A protein surface that mixes exposed methionines with acidic side chains poses two chemical problems at once: a binder has to cover the greasy atoms without stranding the charges beside them. The site here, on a bacterial thioredoxin-dependent peroxiredoxin, was such a surface, and the binder was a nanobody. All structures and changes in binding described below were computed, and none was measured at the bench.

Target sequence: MLKTGQKAPSFELPDATMEMVSLGRFKGKNKVVLFFYAHDSMPQCADEAINFSDREEDFLDQGAVLIGVSQDDVMCHADFCEANGLNAKLLSDVDGEVCKRYGVLHEKNSDGFKRTCVDRVTYIIDRQGVVRYAIPASLHGKEHIAEVLKLVKELN

Starting nanobody, numbered sequentially rather than by an antibody scheme: QVQLQESGGGLVQAGGSLKLSCTASGLISSIKAMGWFRQIARKKREFVASINVRSGRTNYLDSVKGRFIISRDDAKNTLYLQMNSLKPEDTAVYYCAAYAIYEIGGRRIGSVYWGQGTQVTVSS

Backbone model:
């Protein structure tokens, strides 16, 4: 995980519509809630993305944009958003390079094979591109979103 | 590794139609989605339409929905954009894009490839 007070690593990743989204577009304009997760298909991850999307207007009222990142490809995100009626900004880090820079990529042994996995971590990044909070996601999905929103409200 | 060539742009009067084409070459088996983007003068490039290569599912910018139709001919590796009921605000350079996934050294790498663009000008 990244440390509080450091500059957030840069990224440029495609969303479900193949639009390239960079962190730099929000500097001086928005706070960024950047949530990392393993896969759209995992129930905990799906619930988190849906719960964030349900509160999107509350975050926008606080000047914050919501951005999700996983190793799913753009087609997977597009299908996921369609199936759940979501407009969430979900970015595709297929090779895991951005996940690695954010300190959320780790190896996991499964049936004698090594696989990479993305930890569920939410970063709150201020308007200057500085990491203000790094929050491991809890099993209580809606409470996680509510805590993230509370912390966003405390930032200028 | 993927090369895209647009054609079909030009001058058209408002209310008219144009059909853009984009031919893909190179490692086309890696392409998972294709789309059209446009750059209106002094603005950022914006999404217009996309198509999932495997499922055929399409997505559109709200302002073109019902007027533009994206389609693909798999045999010719060609993406199309049928543009109907054109308006002066549709004037832009239109770009073809492809999203491809490669496996290199056991890692999956996603990349977006762009064409050179074709000018569409809609006169009032």
């Amino acid at each position: 995980m990244l440390k509080t007070g450091q500059k957030a690593p840069s990224f440029e990743l495609p969303d479900a519509t193949m639009e390239m989204v960079s962190l730099g577009r929000f500097k001086g304009k928005n706070k960024v809630v950047l949530f990392f997760y393993a896969h759209d298909s995992m129930p905990q991850c799906a619930d988190e993305a849906i719960n964030f999307s349900d509160r999107e207007e509350d975050f926008l009222d606080q000047g914050a944009v919501l951005i999700g990142v996983s190793q799913d490809d753009v087609m997977c995100h597009a299908d996921f958003c369609e199936a759940n009626g979501l407009n969430a900004k979900l970015l595709s880090d297929v090779d895991g390079e951005v996940c690695k820079r954010y300190g959320v990529l780790h190896e996991k042994n499964s049936d004698g094979f090594k696989r990479t996995c993305v930890d569920r971590v939410t970063y709150i990044i201020d308007r200057q591109g500085v990491v203000r909070y790094a929050i491991p996601a809890s099993l209580h999905g809606k409470e996680h979103i509510a805590e993230v929103l509370k912390l966003v409200k405390e930032l200028n | 590794q993927v090369q895209l060539q647009e054609s079909g742009g030009g001058l058209v009067q408002a209310g008219g139609s144009l059909k853009l084409s984009c031919t893909a070459s190179g490692l086309i088996s890696s392409i998972k989605a294709m789309g059209w983007f446009r750059q209106i003068a002094r603005k950022k490039r914006e999404f217009v339409a996309s198509i999932n290569v495997r499922s055929g599912r399409t997505n559109y910018l709200d302002s073109v929905k019902g007027r533009f139709i994206i389609s693909r001919d798999d045999a010719k590796n060609t993406l199309y954009l049928q543009m109907n009921s054109l308006k002066p605000e549709d004037t832009a350079v239109y770009y073809c894009a492809a999203y491809a996934i490669y496996e290199i050294g056991g890692r999956r790498i996603g990349s977006v490839y762009w064409g050179q663009g074709t000018q569409v000008t809609v006169s009032s």

In the starting model, the nanobody's CDR3 spread across the site. Its Y99 lay against target P14, M18, D73 and V74, I101 against D73, and V112 against M20, while R107 and R108 reached target E97, V94 and D95. Binder K32 and N52 met target M75, R57 met E82, and framework F37 and F47 covered M18 and T17. Each variant was compared with the parent sequence, meaning the best design up to that point.

Engineered into the parent sequence, the CDR3 mutations I101->K and R107->K loosened predicted binding. I101 had rested on target D73 and R107 had formed a salt bridge with E97. Lysine might seem to suit both acids, but the variant could not be placed reliably, and neither mutation could be blamed alone.

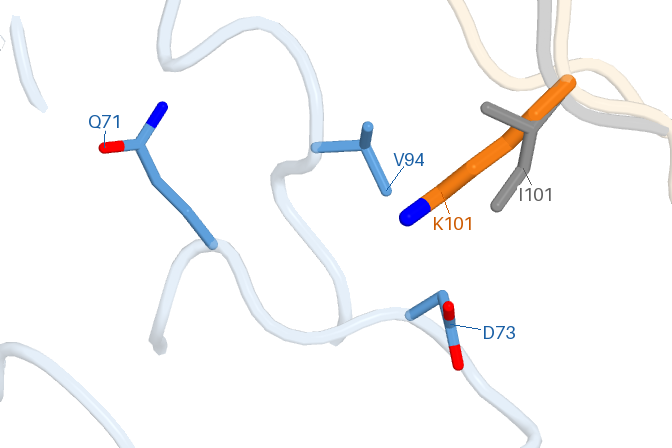
I101->K overlaid on the parent pose near target Q71, D73 and V94, with the old side chain gray, the new one orange and target residues blue. These views use one predicted model apiece and draw its polar contacts as dashes; only those that persist from model to model count as bonds in the text.

Carrying V112->E, the nanobody was predicted to be a weaker binder than its parent. The valine had lain against target M20, and the glutamate variant had no dependable binding pose. A carboxylate plausibly paid to shed water there and got little back from a methionine.

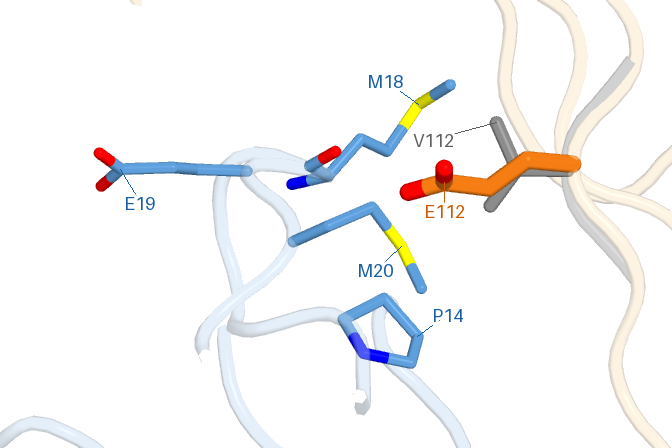
V112->E overlaid on the parent pose beside target P14, M18, E19 and M20.

The R108->N, I109->N variant looked like a worse binder in the model. In CDR3, R108 had leaned on target V94 and made a backbone-to-backbone hydrogen bond with D95, while I109 grazed both. No convincing complex emerged, perhaps because short, polar asparagines offered V94 less cover.

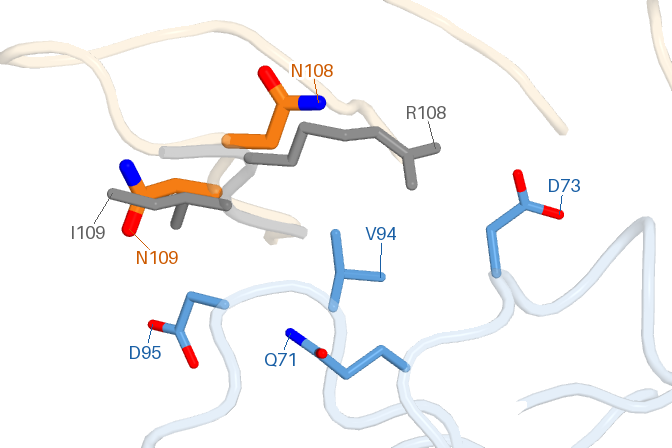
R108->N and I109->N overlaid on the parent pose near target V94 and D95.

Together, R108->S and G110->I also weakened predicted binding and left the pose uncertain. Serine gave up the long side chain that met target V94. G110 had only skimmed that residue, but glycine permits backbone shapes that isoleucine resists, so either mutation could have disturbed the loop.

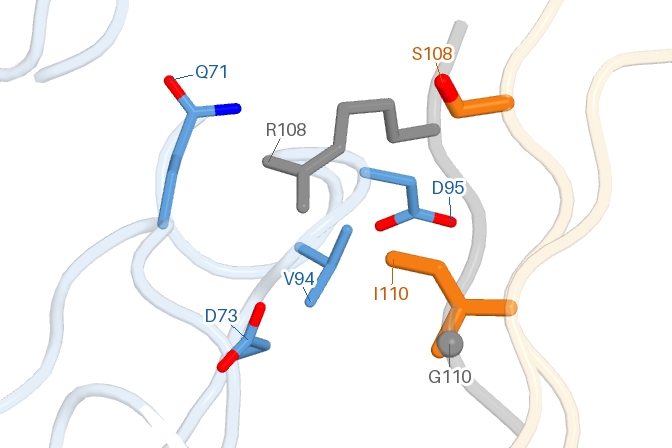
R108->S and G110->I overlaid on the parent pose near target D73, V94 and D95.

With R107->Y and G110->M, the nanobody was predicted to bind less well, and its position on the target was unresolved. Tyrosine could not reproduce the salt bridge to target E97, and methionine added bulk near V94. Their separate costs remained unknown.

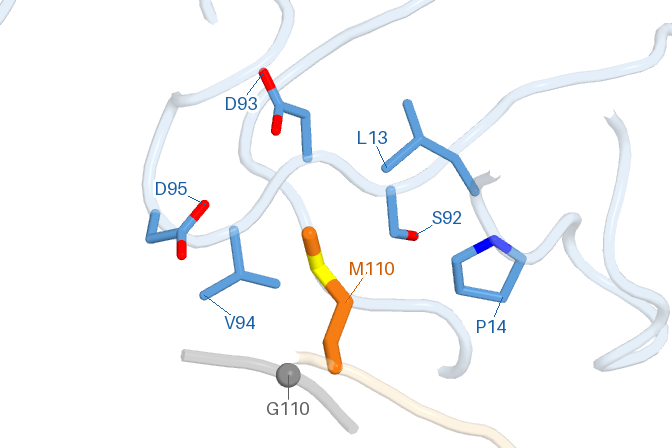
G110->M with target P14, S92, V94 and D95.

The N52->G, I101->R variant was modelled as a poorer binder, again without a trustworthy pose. Glycine removed the CDR2 side chain that touched target M75. As with lysine earlier, a positive charge at 101 brought no evident benefit from D73, although both came with a second mutation.

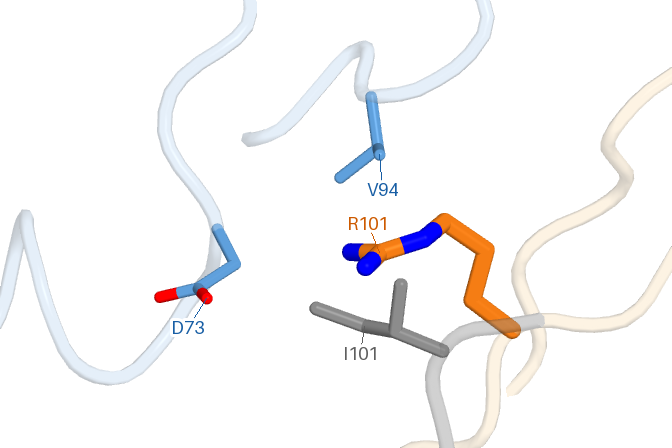
I101->R with target D73 and V94.

Introducing N52->R and S111->E greatly tightened predicted binding. R52 kept the contact with target M75 and added a salt bridge to D79 on the same helix. Arginine suits such a boundary, since its hydrocarbon stem can lie on a methionine while its tip reaches an acid. Position 111 in CDR3 made no persistent contact before or after, and framework K44 now approached the like-charged target K29. The salt bridge was the likeliest source of the gain, though it was not tested alone. This variant became the parent sequence.

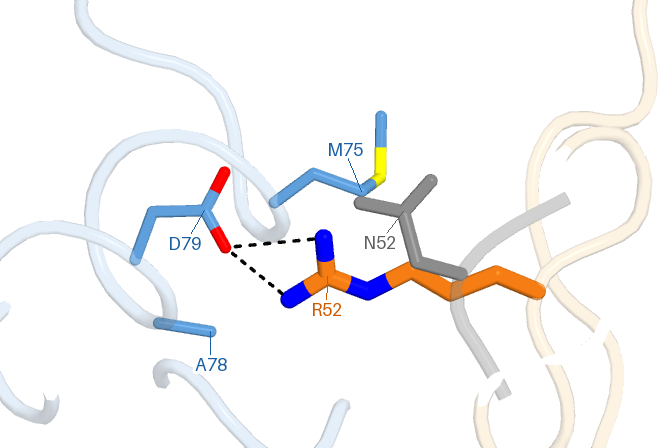
N52->R with target M75, A78 and D79.

Carrying R57->K in CDR2, the nanobody was expected to be a stronger binder still, and the mutation was kept. In the new parent, R57 formed salt bridges with target D79 and E82, and lysine preserved both. The contacts therefore did not explain the improvement.

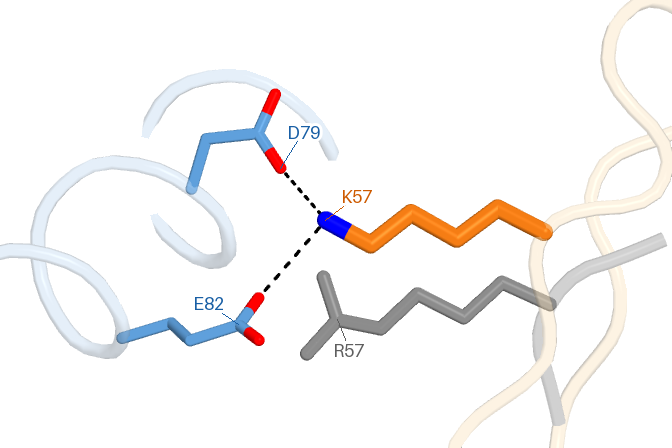
R57->K with target D79 and E82.

The G35->Q, I109->R variant looked like a much worse binder, with no reliable modelled pose. G35 in CDR1 had just brushed target M18, as I109 had V94 and D95. Glutamine may have crowded a spot that previously held no side chain, but the arginine could equally have been responsible.

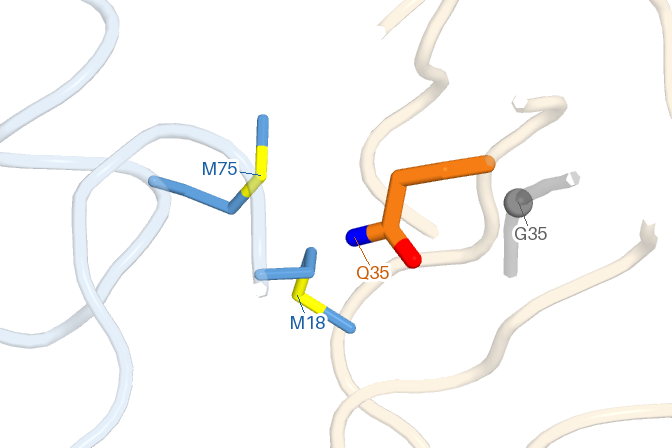
G35->Q with target M18 and M75.

Engineered into the parent, K57->Y and I109->L sharply loosened predicted binding. L109 settled more closely against target D95, but Y57 merely grazed D79, and the lysine's salt bridges to D79 and E82 were gone. Since arginine and lysine had both made those bridges, the lost charge was the most plausible cause.

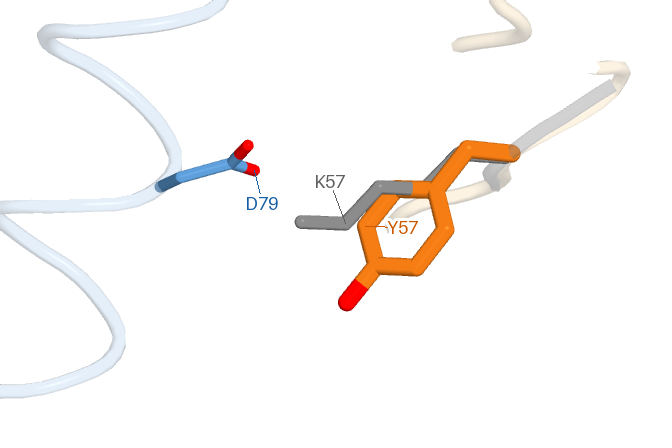
K57->Y near target D79, with the parent overlaid on the variant's pose.

With S50->G and Y99->W, the nanobody was computed to be a far weaker binder, and it found no credible pose. S50 in CDR2 had only skimmed target M18. Y99, by contrast, now nestled among M18, D73, V74 and M75 and hydrogen-bonded to the V74 backbone. Tryptophan may have been too large for that space, though the glycine was a confounding change.

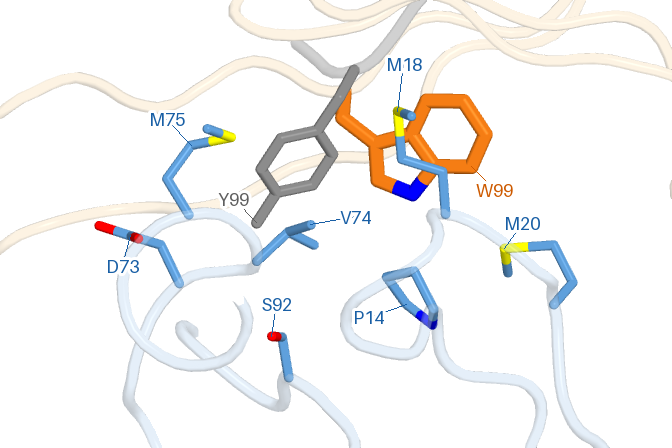
Y99->W with target M18, D73, V74 and M75.

The M34->I, Y99->T variant likewise looked much worse in prediction and could not be positioned with confidence. M34 in CDR1 had made only glancing contact with target M18. Threonine at 99 was presumably too short to replace the ring's contacts, although its effect was not isolated.

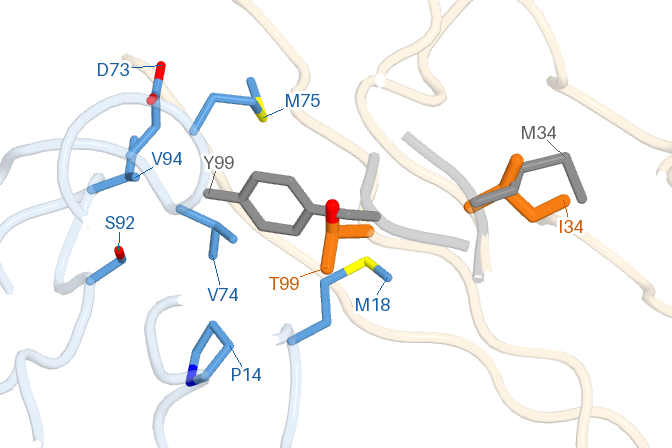
Y99->T and M34->I overlaid on the parent pose near target M18, D73, V74 and M75.

Adding A33->M and I104->D tightened predicted binding, and both were carried forward. In CDR1, A33 had hardly reached target M18 and M75, whereas methionine lay against both and against V74. Position 104 in CDR3 had no lasting target contact with either side chain. The gain therefore probably came from a flexible, nonpolar chain filling spare room, though the aspartate may have helped indirectly.

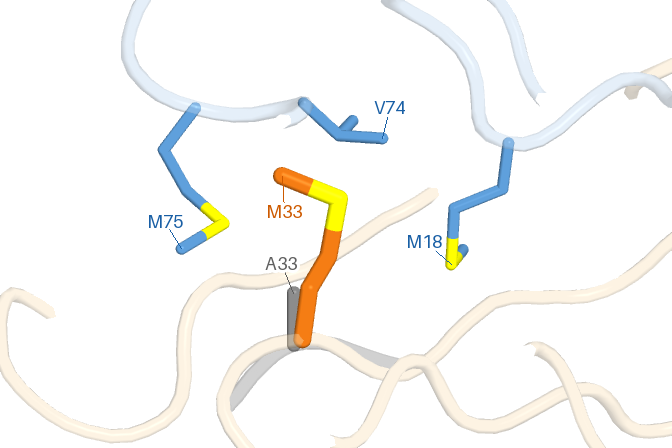
A33->M with target M18, V74 and M75.

Carrying K32->Y in CDR1, the nanobody was expected to bind about as well as its parent, which was retained. Both side chains rested on target M75, suggesting that a lysine stem and an aromatic ring served similarly and that the charge mattered little.

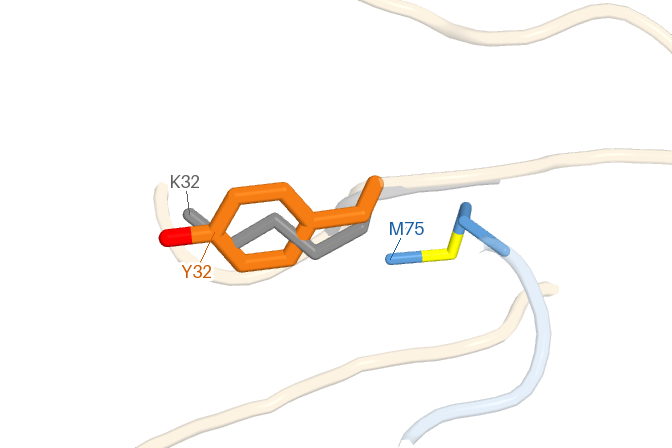
K32->Y with target M75.

The Y99->M, V112->M variant looked like a far poorer binder, and its modelled pose shifted. M99 still touched target D73 and V74 but lost M18, M75 and the hydrogen bond. M112 met M18 in place of the valine's partners, P14 and M20. Elsewhere, binder M33 and S50 picked up target T17, F47 moved from T17 to E19, F37 lost E19, and K44 drew away from the like-charged R25. The new contacts evidently did not make up for those lost.

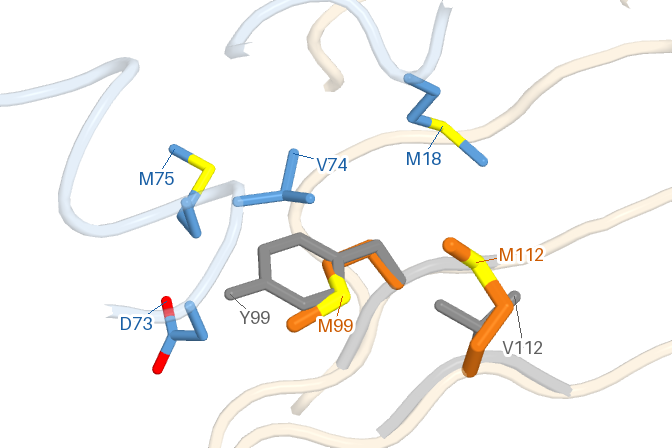
Y99->M and V112->M near target M18, D73, V74 and M75, with the parent overlaid on the variant's pose.

On its own, Y99->Q greatly loosened predicted binding and left no dependable pose. This tied a loss directly to position 99. Glutamine can form hydrogen bonds, but it lacks the flat, nonpolar face that tyrosine had presented to target M18, V74 and M75.

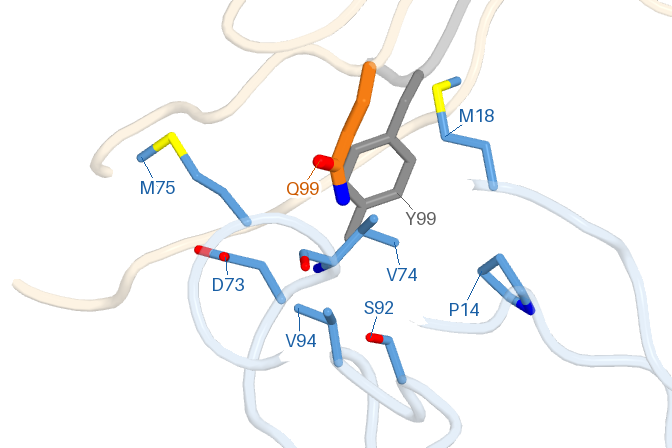
Y99->Q with target M18, D73, V74 and M75.

With Y99->F and I101->L, the nanobody was predicted to bind much like its parent, which stayed in place. F99 kept target M18, D73 and V74 while losing M75 and the hydrogen bond. L101 kept D73 and added V94, and binder V112 gained M18. The six-membered ring thus seemed more important than its hydroxyl, though the added contacts may have offset a loss.

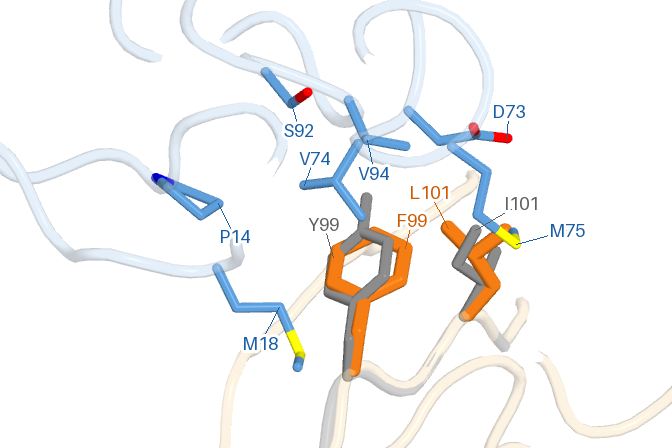
Y99->F and I101->L with target M18, D73, V74 and V94.

The best design overall carried A33->M, N52->R, R57->K, I104->D and S111->E. It had a confidently modelled interface and was predicted to bind far better than the starting nanobody.

Final sequence: QVQLQESGGGLVQAGGSLKLSCTASGLISSIKMMGWFRQIARKKREFVASIRVRSGKTNYLDSVKGRFIISRDDAKNTLYLQMNSLKPEDTAVYYCAAYAIYEDGGRRIGEVYWGQGTQVTVSS

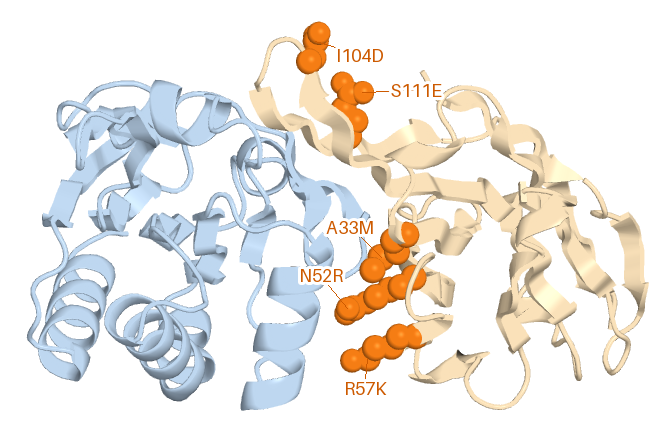
The final complex, with the target pale blue, the nanobody pale orange and the side chains that differ from the start as orange spheres.

For this target, the predictions favored a nonpolar center with positive charges around it. At the center, they favored tyrosine or phenylalanine at binder position 99 and methionine at 33, covering the patch around target M18, V74 and M75, with framework F37 and F47 alongside. Position 32 accepted lysine or tyrosine, 101 isoleucine or leucine, and 112 did best as valine against target P14 and M20. Around this patch, the preferred design set R52 and K57 against target D79 and E82, R107 against E97, and R108 against V94 and, by the end, in a salt bridge with D73.

The predictions argued most directly against glutamine at 99 and glutamate at 112. Less certainly, because these mutations came in pairs, they disfavored tryptophan, threonine or methionine at 99, losing the charge at 57, adding one at 101, replacing R107 or R108, and enlarging G35 or G110.